# Binding a greasy, lysine-edged face of an Rpp14/Pop5 protein

This site on an Rpp14/Pop5 family protein from Nitrososphaeria poses a problem of mixed chemistry. Hydrophobic side chains spread across its helices and strands, bordered by lysine, arginine and small polar residues. A binder has to cover the greasy surface without stranding the polar groups around it.

Target sequence: MTLSKKKYRYVGIFLSDRLSLNKSTIIEEISGRYLGLFGSIDYNKAHIRIIKINDTPNTIVILKCRLESLTNTLISLSLINLELMVVSISGTLKQLKKKILIFLSYVSENQEGLTSNFRDS

Starting binder, a 91-residue minibinder with three helices: DEDDSEDLEDQLDELDRWQDEVYPKLEKLAKSGGGFTDPEVYEQLLKRFLRQLEFMAIFAKLSPKKPAEAVGEIDDDDEDLFRFLLRRRLR

Predicted starting complex, target first:
């Protein structure tokens, strides 16, 4: 089998609730669902990591995982009991951040008082 | 930049591929008796996943790399639909 060249994907996630979350809580939710559905061997291959969490007034989570595990990761995300929304997926962090900034402009129009910490870097 | 145009096309193609991949995976999970074997719960999970893909597809159309500079390039109906869906998801 020939690899498709892109080995990792970055997943941009929006949480509409203004909850204070940390990386370990989000990883526990994802891993619990992933392990229950697909088992530990497949989970260990996924290399799921939280790259960034930006919280105020809206929470943005950037997750990284192996490309071959992306579909299982998305299924696991859809089972988490949090009001989350996958905004965009990209092979590069730079492109994902551009998409997230556009998304946040739409959120700002529906919610005022936005003070975003999510900027380049 | 040519890479920006390829990213848009790649993302839309990947969304189509994910739709094709999800049905067999969920069927396999239901058949193997993995925790969520109730057919109604299984259908709800499938609907949630497909709705998530629809949201990402609409946003991909609204956030192309080039038209961000073009003032009148964004479809008004697509933007209205996106704002409607976003409002429902934000509660």
């Amino acid at each position: 089998m020939t690899l498709s060249k892109k080995k990792y994907r970055y997943v941009g996630i929006f949480l509409s609730d203004r909850l204070s979350l940390n990386k370990s809580t989000i990883i526990e939710e994802i891993s619990g669902r992933y392990l229950g559905l697909f088992g530990s061997i497949d989970y260990n291959k996924a290399h799921i990591r939280i790259i960034k969490i930006n919280d105020t007034p809206n929470t943005i989570v950037i997750l990284k995982c192996r490309l071959e595990s992306l579909t299982n990761t998305l299924i696991s995300l859809s089972l988490i009991n949090l009001e989350l929304m996958v905004v965009s997926i990209s092979g590069t962090l730079k492109q994902l951040k551009k998409k997230i900034l556009i998304f946040l402009s739409y959120v700002s129009e529906n919610q005022e008082g936005l003070t975003s910490n999510f900027r380049d870097s | 930049d040519e890479d920006d145009s390829e990213d848009l096309e790649d993302q839309l193609d990947e969304l189509d591929r994910w739709q094709d991949e999800v049905y067999p995976k969920l069927e396999k999970l239901a058949k193997s008796g993995g925790g969520f074997t109730d057919p109604e719960v299984y259908e709800q999970l499938l609907k949630r996943f497909l709705r998530q893909l629809e949201f990402m597809a609409i946003f991909a159309k609204l956030s192309p790399k080039k038209p961000a500079e073009a003032v009148g390039e964004i479809d008004d109906d697509d933007e209205d639909l996106f704002r409607f869906l976003l409002r429902r998801r934000l509660r």

All structures and binding outcomes here were computed, and none was measured. Each round mutated the incumbent, the best design up to that point. Mutated positions belong to the binder, and the residues they contact belong to the target.

## Round 1: F59Y/I74D/R89D

In helix 2, F59 lay against target V87, K99, I102 and F103. In helix 3, R89 touched M85 and hydrogen-bonded to the L84 backbone, while loop residue I74 had no steady partner. Given these mutations, the variant was expected to fall short of the incumbent. It could not be placed reliably on the target. A hydroxyl among hydrophobic residues, or a carboxylate near target E83, may have been costly.

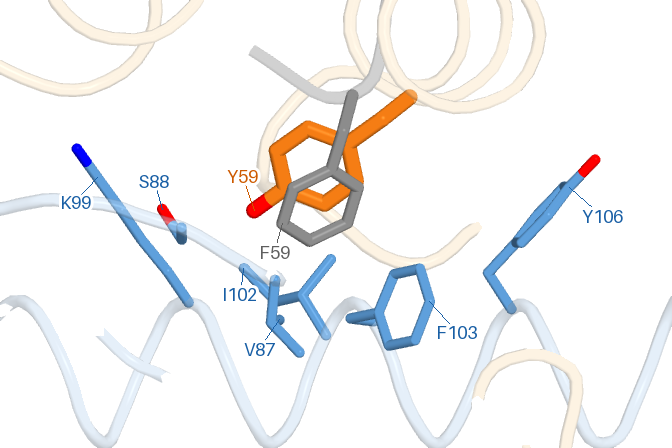
F59Y beside target V87, K99, I102 and F103, with the old side chain gray, the new one orange and target residues blue. Here and below, any dashes link polar atoms that lie close in one sampled model; the text counts only contacts that most of the models share.

## Round 2: D4N/M56F/I74Y/R87L

M56 in helix 2 rested on target V86 and I89, R87 grazed N110, and D4 and I74 made no lasting contact. This form was predicted to perform far worse than the incumbent. No dependable binding mode emerged, perhaps because a rigid ring fitted the strand less readily than flexible methionine.

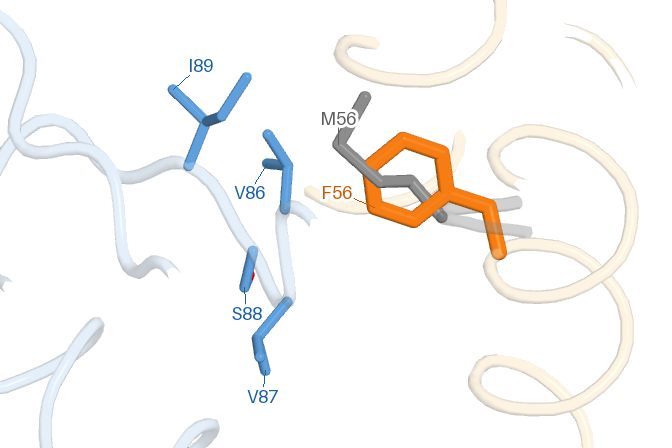
M56F beside target V86, V87, S88 and I89.

## Round 3: R48K/S63Y/R89M

R48 in helix 2 hydrogen-bonded to the backbone of target S78. Loop residue S63 bonded to K99 and touched I102, and R89 engaged L84 and M85. The modelled complex was likely far tighter than the incumbent's, and all three mutations were carried forward.

The binder shifted. K48 and Y63 kept their neighbours without the hydrogen bonds, while M89 reached target F14, L15, S16, E83 and L84. Binder E6 and Q11 picked up a salt bridge and a hydrogen bond, respectively, to K99. Added nonpolar burial plausibly helped, though no mutation could be credited alone.

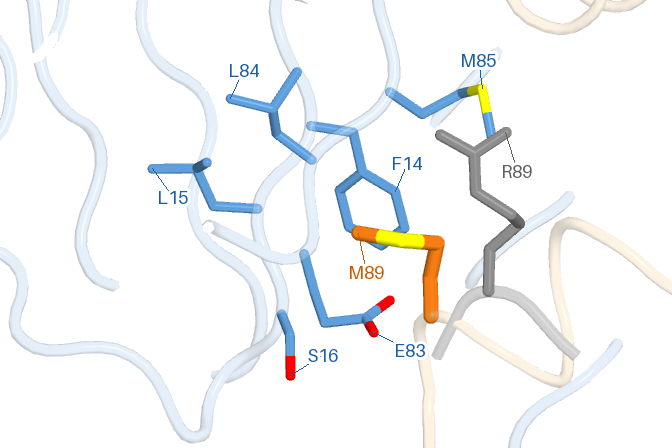
R89M near target F14, L15, S16, E83 and L84, with the old binder laid onto the new pose.

## Round 4: K25I/Q52S/D78A

K25 in helix 1 touched target T71 and I75 and hydrogen-bonded to N72. Q52 in helix 2 bonded to S78 and the V86 backbone, and D78 had no steady partner. The variant was a much weaker predicted binder, and its placement was uncertain. Isoleucine cannot bond through its side chain, and serine was probably too short to replace glutamine.

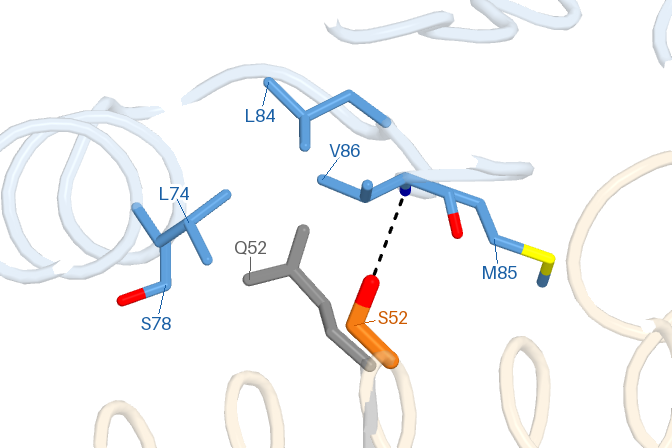
Q52S near target S78 and V86.

## Round 5: Q11I/K48E/F55Y/L90W

Q11 hydrogen-bonded to target K99, K48 leaned on S78, F55 covered M85, V87 and F103, and L90 met F14, V107, N110 and Q111. Of the two designs, the incumbent was predicted to bind far better. The variant found no reliable pose. Losing the bond to K99 or crowding the end of helix 3 with tryptophan could have contributed.

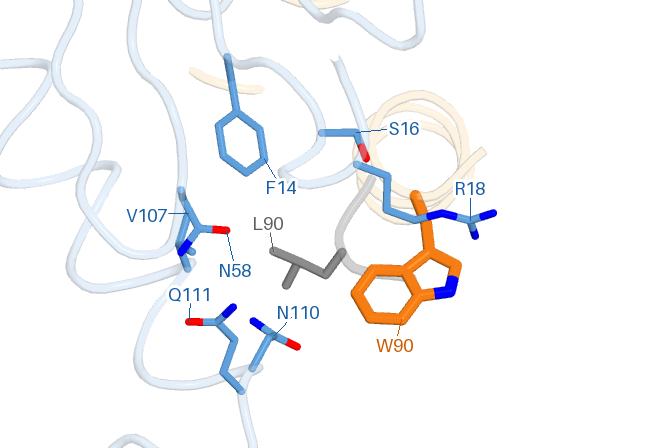
L90W near target F14, V107, N110 and Q111, with the variant laid onto the earlier pose.

## Round 6: E14D/F59Y/R91K

E14 in helix 1 formed a salt bridge with target R9. F59 by now also reached S88 and Y106, and terminal R91 brushed S16 and R18. Bearing these mutations, the binder was predicted to bind much less strongly. Its pose was unresolved, as with the earlier F59Y variant, which cast suspicion on the hydroxyl. Aspartate may also have been too short for R9.

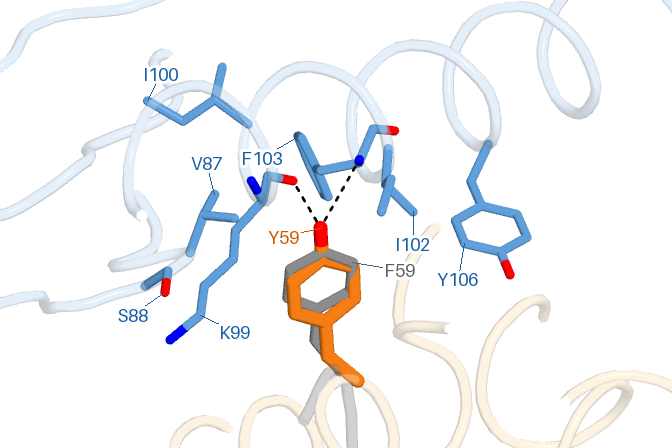
F59Y among target V87, K99, I102, F103 and Y106.

## Round 7: E14S/E21Y/L45I/F82V

E14 paired with target R9, E21 hydrogen-bonded to T71, L45 lay across I75, S78 and L79, and F82 touched Y106. The variant was expected to fall far below the incumbent. No trustworthy complex was obtained. Serine could not keep the salt bridge, and the β-branched replacements may have suited the helices poorly.

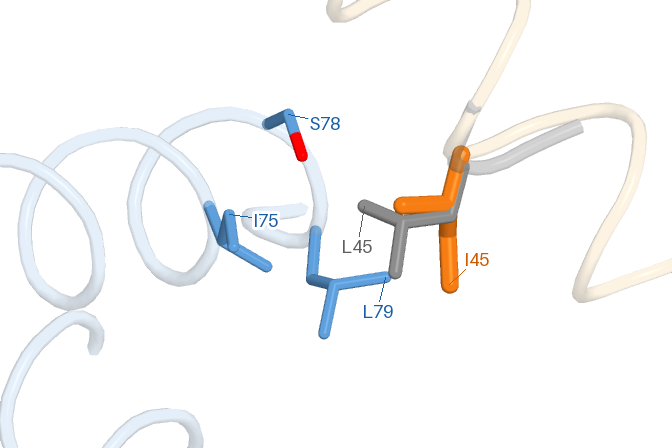
L45I beside target I75, S78 and L79.

## Round 8: G35A/F59I/K65L

F59 occupied the patch around target V87 and F103. In the loops, K65 made a backbone hydrogen bond to Y106, and G35 had no steady contact. This form performed far worse in the prediction, with no settled pose. Isoleucine kept the hydrophobicity but presumably could not match the ring's reach.

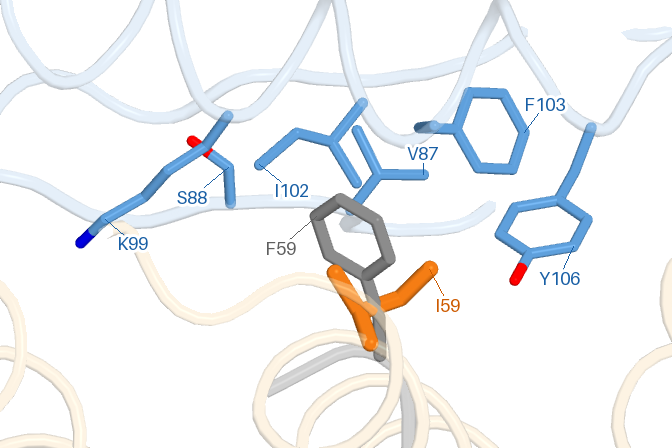
F59I among target V87, I102, F103 and Y106.

## Round 9: D4H/E21G/Q52Y/A70V

E21 bonded to target T71 and Q52 to S78 and V86, while D4 and A70 only skimmed Q95 and Y106. The complex was predicted to be far looser than the incumbent's, and its geometry remained uncertain. Glycine may have weakened helix 1, and tyrosine was probably too bulky for glutamine's position.

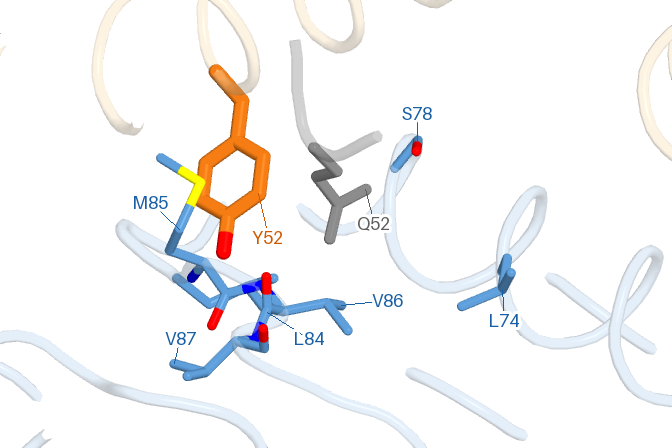
Q52Y near target S78 and V86, with the variant laid onto the earlier pose.

## Round 10: K48R/F59I/Y63E/M89L

K48 touched target S78, F59 spanned V87 to Y106, Y63 lay on K99 and I102, and M89 sat by F14 and L84. The variant was a weaker binder in the model. R48 regained its bond to S78 and E63 made a backbone bond to Y106, but I59 kept only V87 and F103, and L89 met just F14 and M85. Binder E6 and Q11 lost their bonds to K99. Thinner coverage likely outweighed the gains.

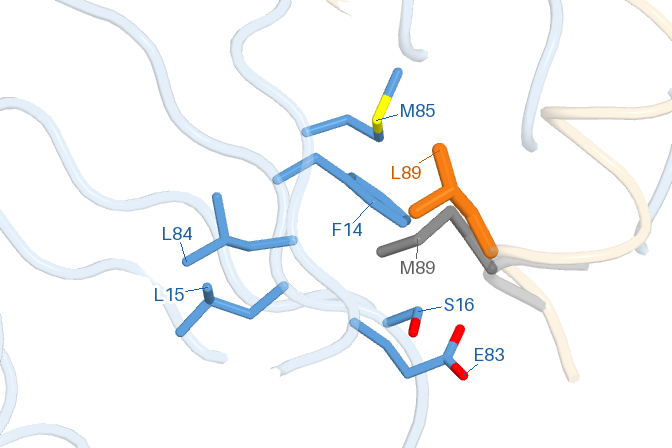
M89L near target F14, E83, L84 and M85.

## Round 11: V41A/L45F/F59L

In helix 2, V41 had no steady partner, L45 touched target I75, S78 and L79, and F59 sat between strand and helix. The incumbent was by far the better predicted binder. The variant shifted, F45 lost I75, and L59 held only V87 and F103. The salt bridges to R9 and K99 also disappeared. Leucine, like isoleucine, seemed too small for position 59.

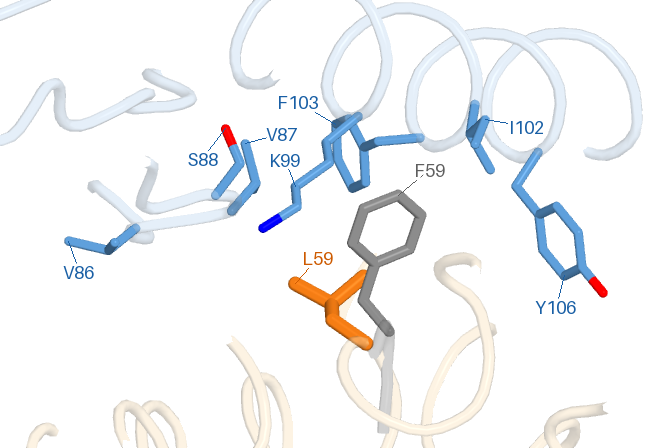
F59L among target V87, I102, F103 and Y106.

## Round 12: F55M/Y63F/R87K

F55 covered target M85, V87 and F103, Y63 rested on K99 and I102, and R87 grazed N110. With these mutations, predicted binding was much weaker. M55 kept only M85, F63 traded K99 for Y106, and K87 made no steady contact. Binder E6 lost its salt bridge to K99, so weaker engagement of that lysine may have mattered.

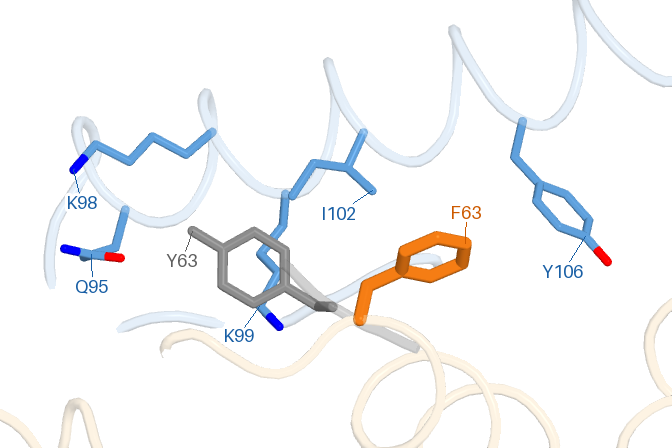
Y63F near target K99, I102 and Y106.

## Round 13: E6K/L26I/F59R/L90Y

E6 paired with target K99, L26 touched I75, F59 sat against V87 and F103, and L90 met F14 and V107. The variant was expected to trail the incumbent badly and could not be positioned with confidence. Two new positive charges near K99, one in a hydrophobic patch, were a likely burden.

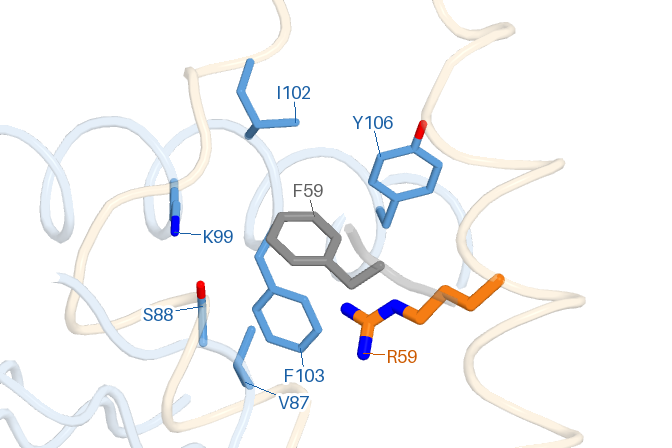
F59R near target V87, K99 and F103, with the variant laid onto the earlier pose.

## Round 14: E21Q/L62M/M89Y

E21 bonded to target T71, L62 touched Y106, and M89 reached F14, L15, S16, E83 and L84. This form was predicted to perform worse than the incumbent. Q21 and M62 preserved their contacts, while Y89 gained M85 and a bond to the L84 backbone but lost L15 and S16. Methionine may have fitted better, though the contacts did not clearly explain the decline.

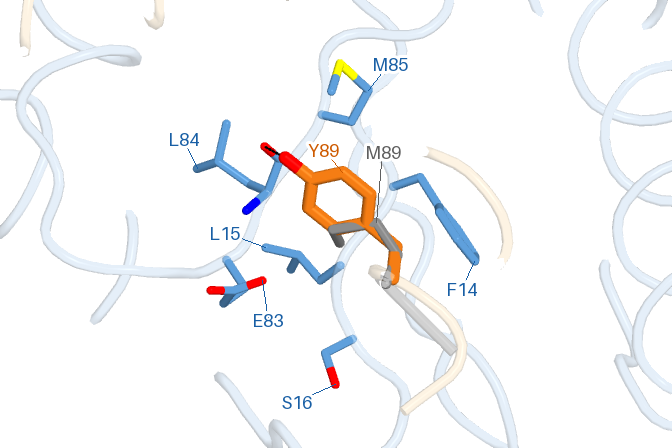
M89Y near target F14, L15, S16 and L84.

## Round 15: E21P/L26E/L45F/F59H

E21 bonded to target T71, L26 and L45 shared I75, and F59 lay on the V87 patch. The modelled complex was likely far looser, with no credible pose. Proline probably disrupted helix 1, while glutamate and histidine brought polarity to greasy surfaces.

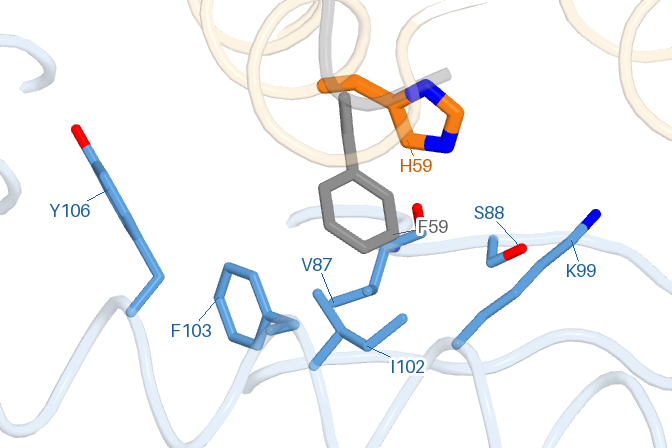
F59H among target V87, I102, F103 and Y106.

## Round 16: K25E/F55L/L62V/L90I

K25 bonded to target N72, F55 covered M85, V87 and F103, L62 touched Y106, and L90 met F14 and V107. The variant was a far weaker predicted binder and had no dependable placement. The charge reversal and several reshaped hydrophobic contacts could not be told apart as causes.

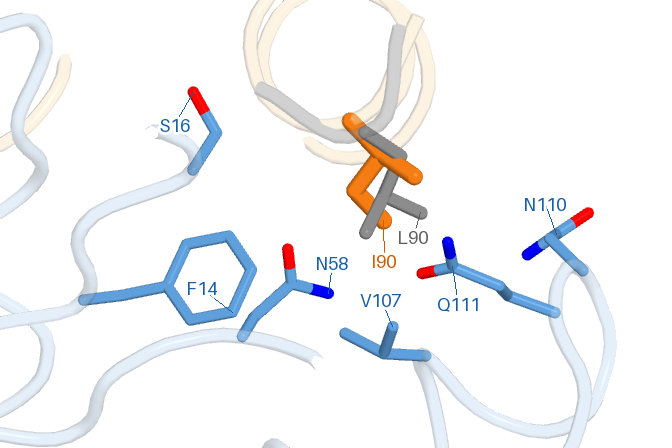
L90I near target F14, V107, N110 and Q111.

## Round 17: E6K/K65A/L90S

E6 engaged target Q95 and K99, K65 made its backbone bond to Y106, and L90 sat against F14, V107, N110 and Q111. The prediction strongly favored the incumbent. The variant shifted, K6 and A65 had no steady partners, and S90 only brushed S16. Binder W18 also lost target L70. Removing anchors at both ends may have let the binder slip.

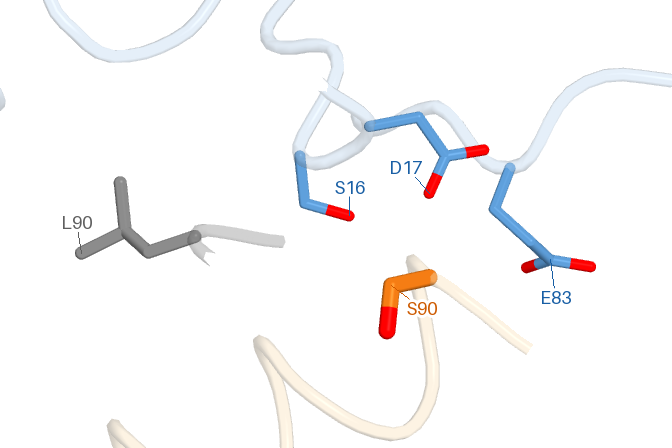
L90S near target S16, D17 and E83, with the old binder laid onto the new pose.

## Round 18: L29V/L86G/M89P

L29 touched target L37 and F38. In helix 3, L86 lay on F103, Y106, V107 and N110, and M89 sat by F14. So mutated, the binder was predicted to bind far less strongly. The pose moved, V29 kept only L37, and G86 and P89 lost steady contact. Glycine and proline probably cost both packing and helix stability.

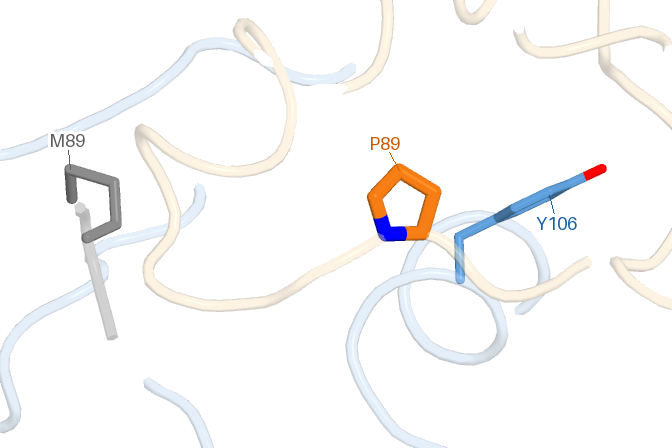
M89P with target Y106, the old binder laid onto the new pose.

## Round 19: W18V/F55M/E79R/L85S

W18 in helix 1 touched target L70, L74 and I89, and F55 covered M85, V87 and F103. In helix 3, L85 touched M85, and E79 had no steady partner. The variant was expected to surpass the incumbent, and all four mutations were kept.

V18 exchanged I89 for T71, M55 held only M85, S85 scarcely reached it, and R79 remained unengaged. Binder E14 and K25 added packing against R9 and N72, while Q52 lost its bond to V86. Valine may have let helix 1 settle closer, but the contacts did not fully explain the gain. F55M had also appeared in a losing variant, so its own effect remained unknown.

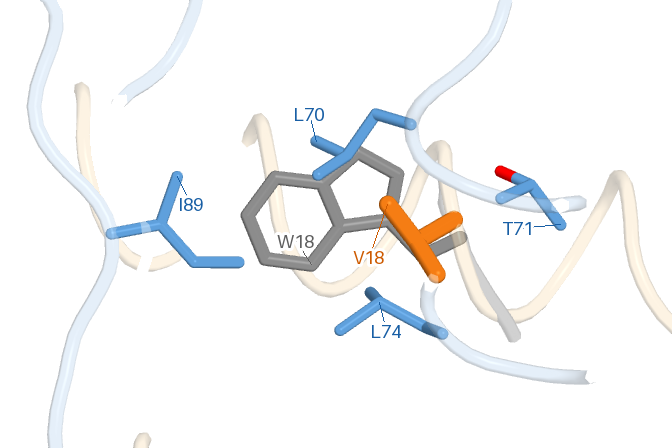
W18V near target L70, T71, L74 and I89.

## The final design

The best design overall carried W18V/R48K/F55M/S63Y/E79R/L85S/R89M. It had a confidently modelled interface and was predicted to bind far better than the starting binder.

Final sequence: DEDDSEDLEDQLDELDRVQDEVYPKLEKLAKSGGGFTDPEVYEQLLKKFLRQLEMMAIFAKLYPKKPAEAVGEIDDDDRDLFRFSLRRMLR

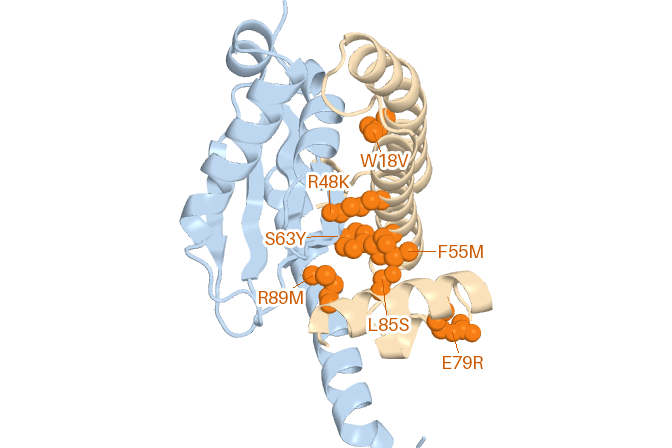
The final complex, with the target pale blue, the binder pale orange and side chains that differ from the start as orange spheres.

## What the target wants

The predictions favored broad hydrophobic coverage with polar anchors at the edges, although mutations were always tested in groups. Binder F59 lay at the centre, against target V87, I102, F103 and Y106, and every variant that replaced it fared worse. Flexible M56 on the strand, Y63 against K99, L86 on F103 and Y106, M89 by F14, and L90 on V107 extended that core. Binder L26, L45 and F49 covered the region around target I75 and L79, while positions 18 and 55 accepted smaller nonpolar side chains.

At the rim, the models favored acids at binder positions 6 and 14, facing target K99 and R9, and hydrogen-bonding side chains at 11, 21, 25 and 52. They argued against positive charge near K99, polar groups on the greasy patches, extra bulk at 52, 56 or 90, and glycine or proline in the contacting helices.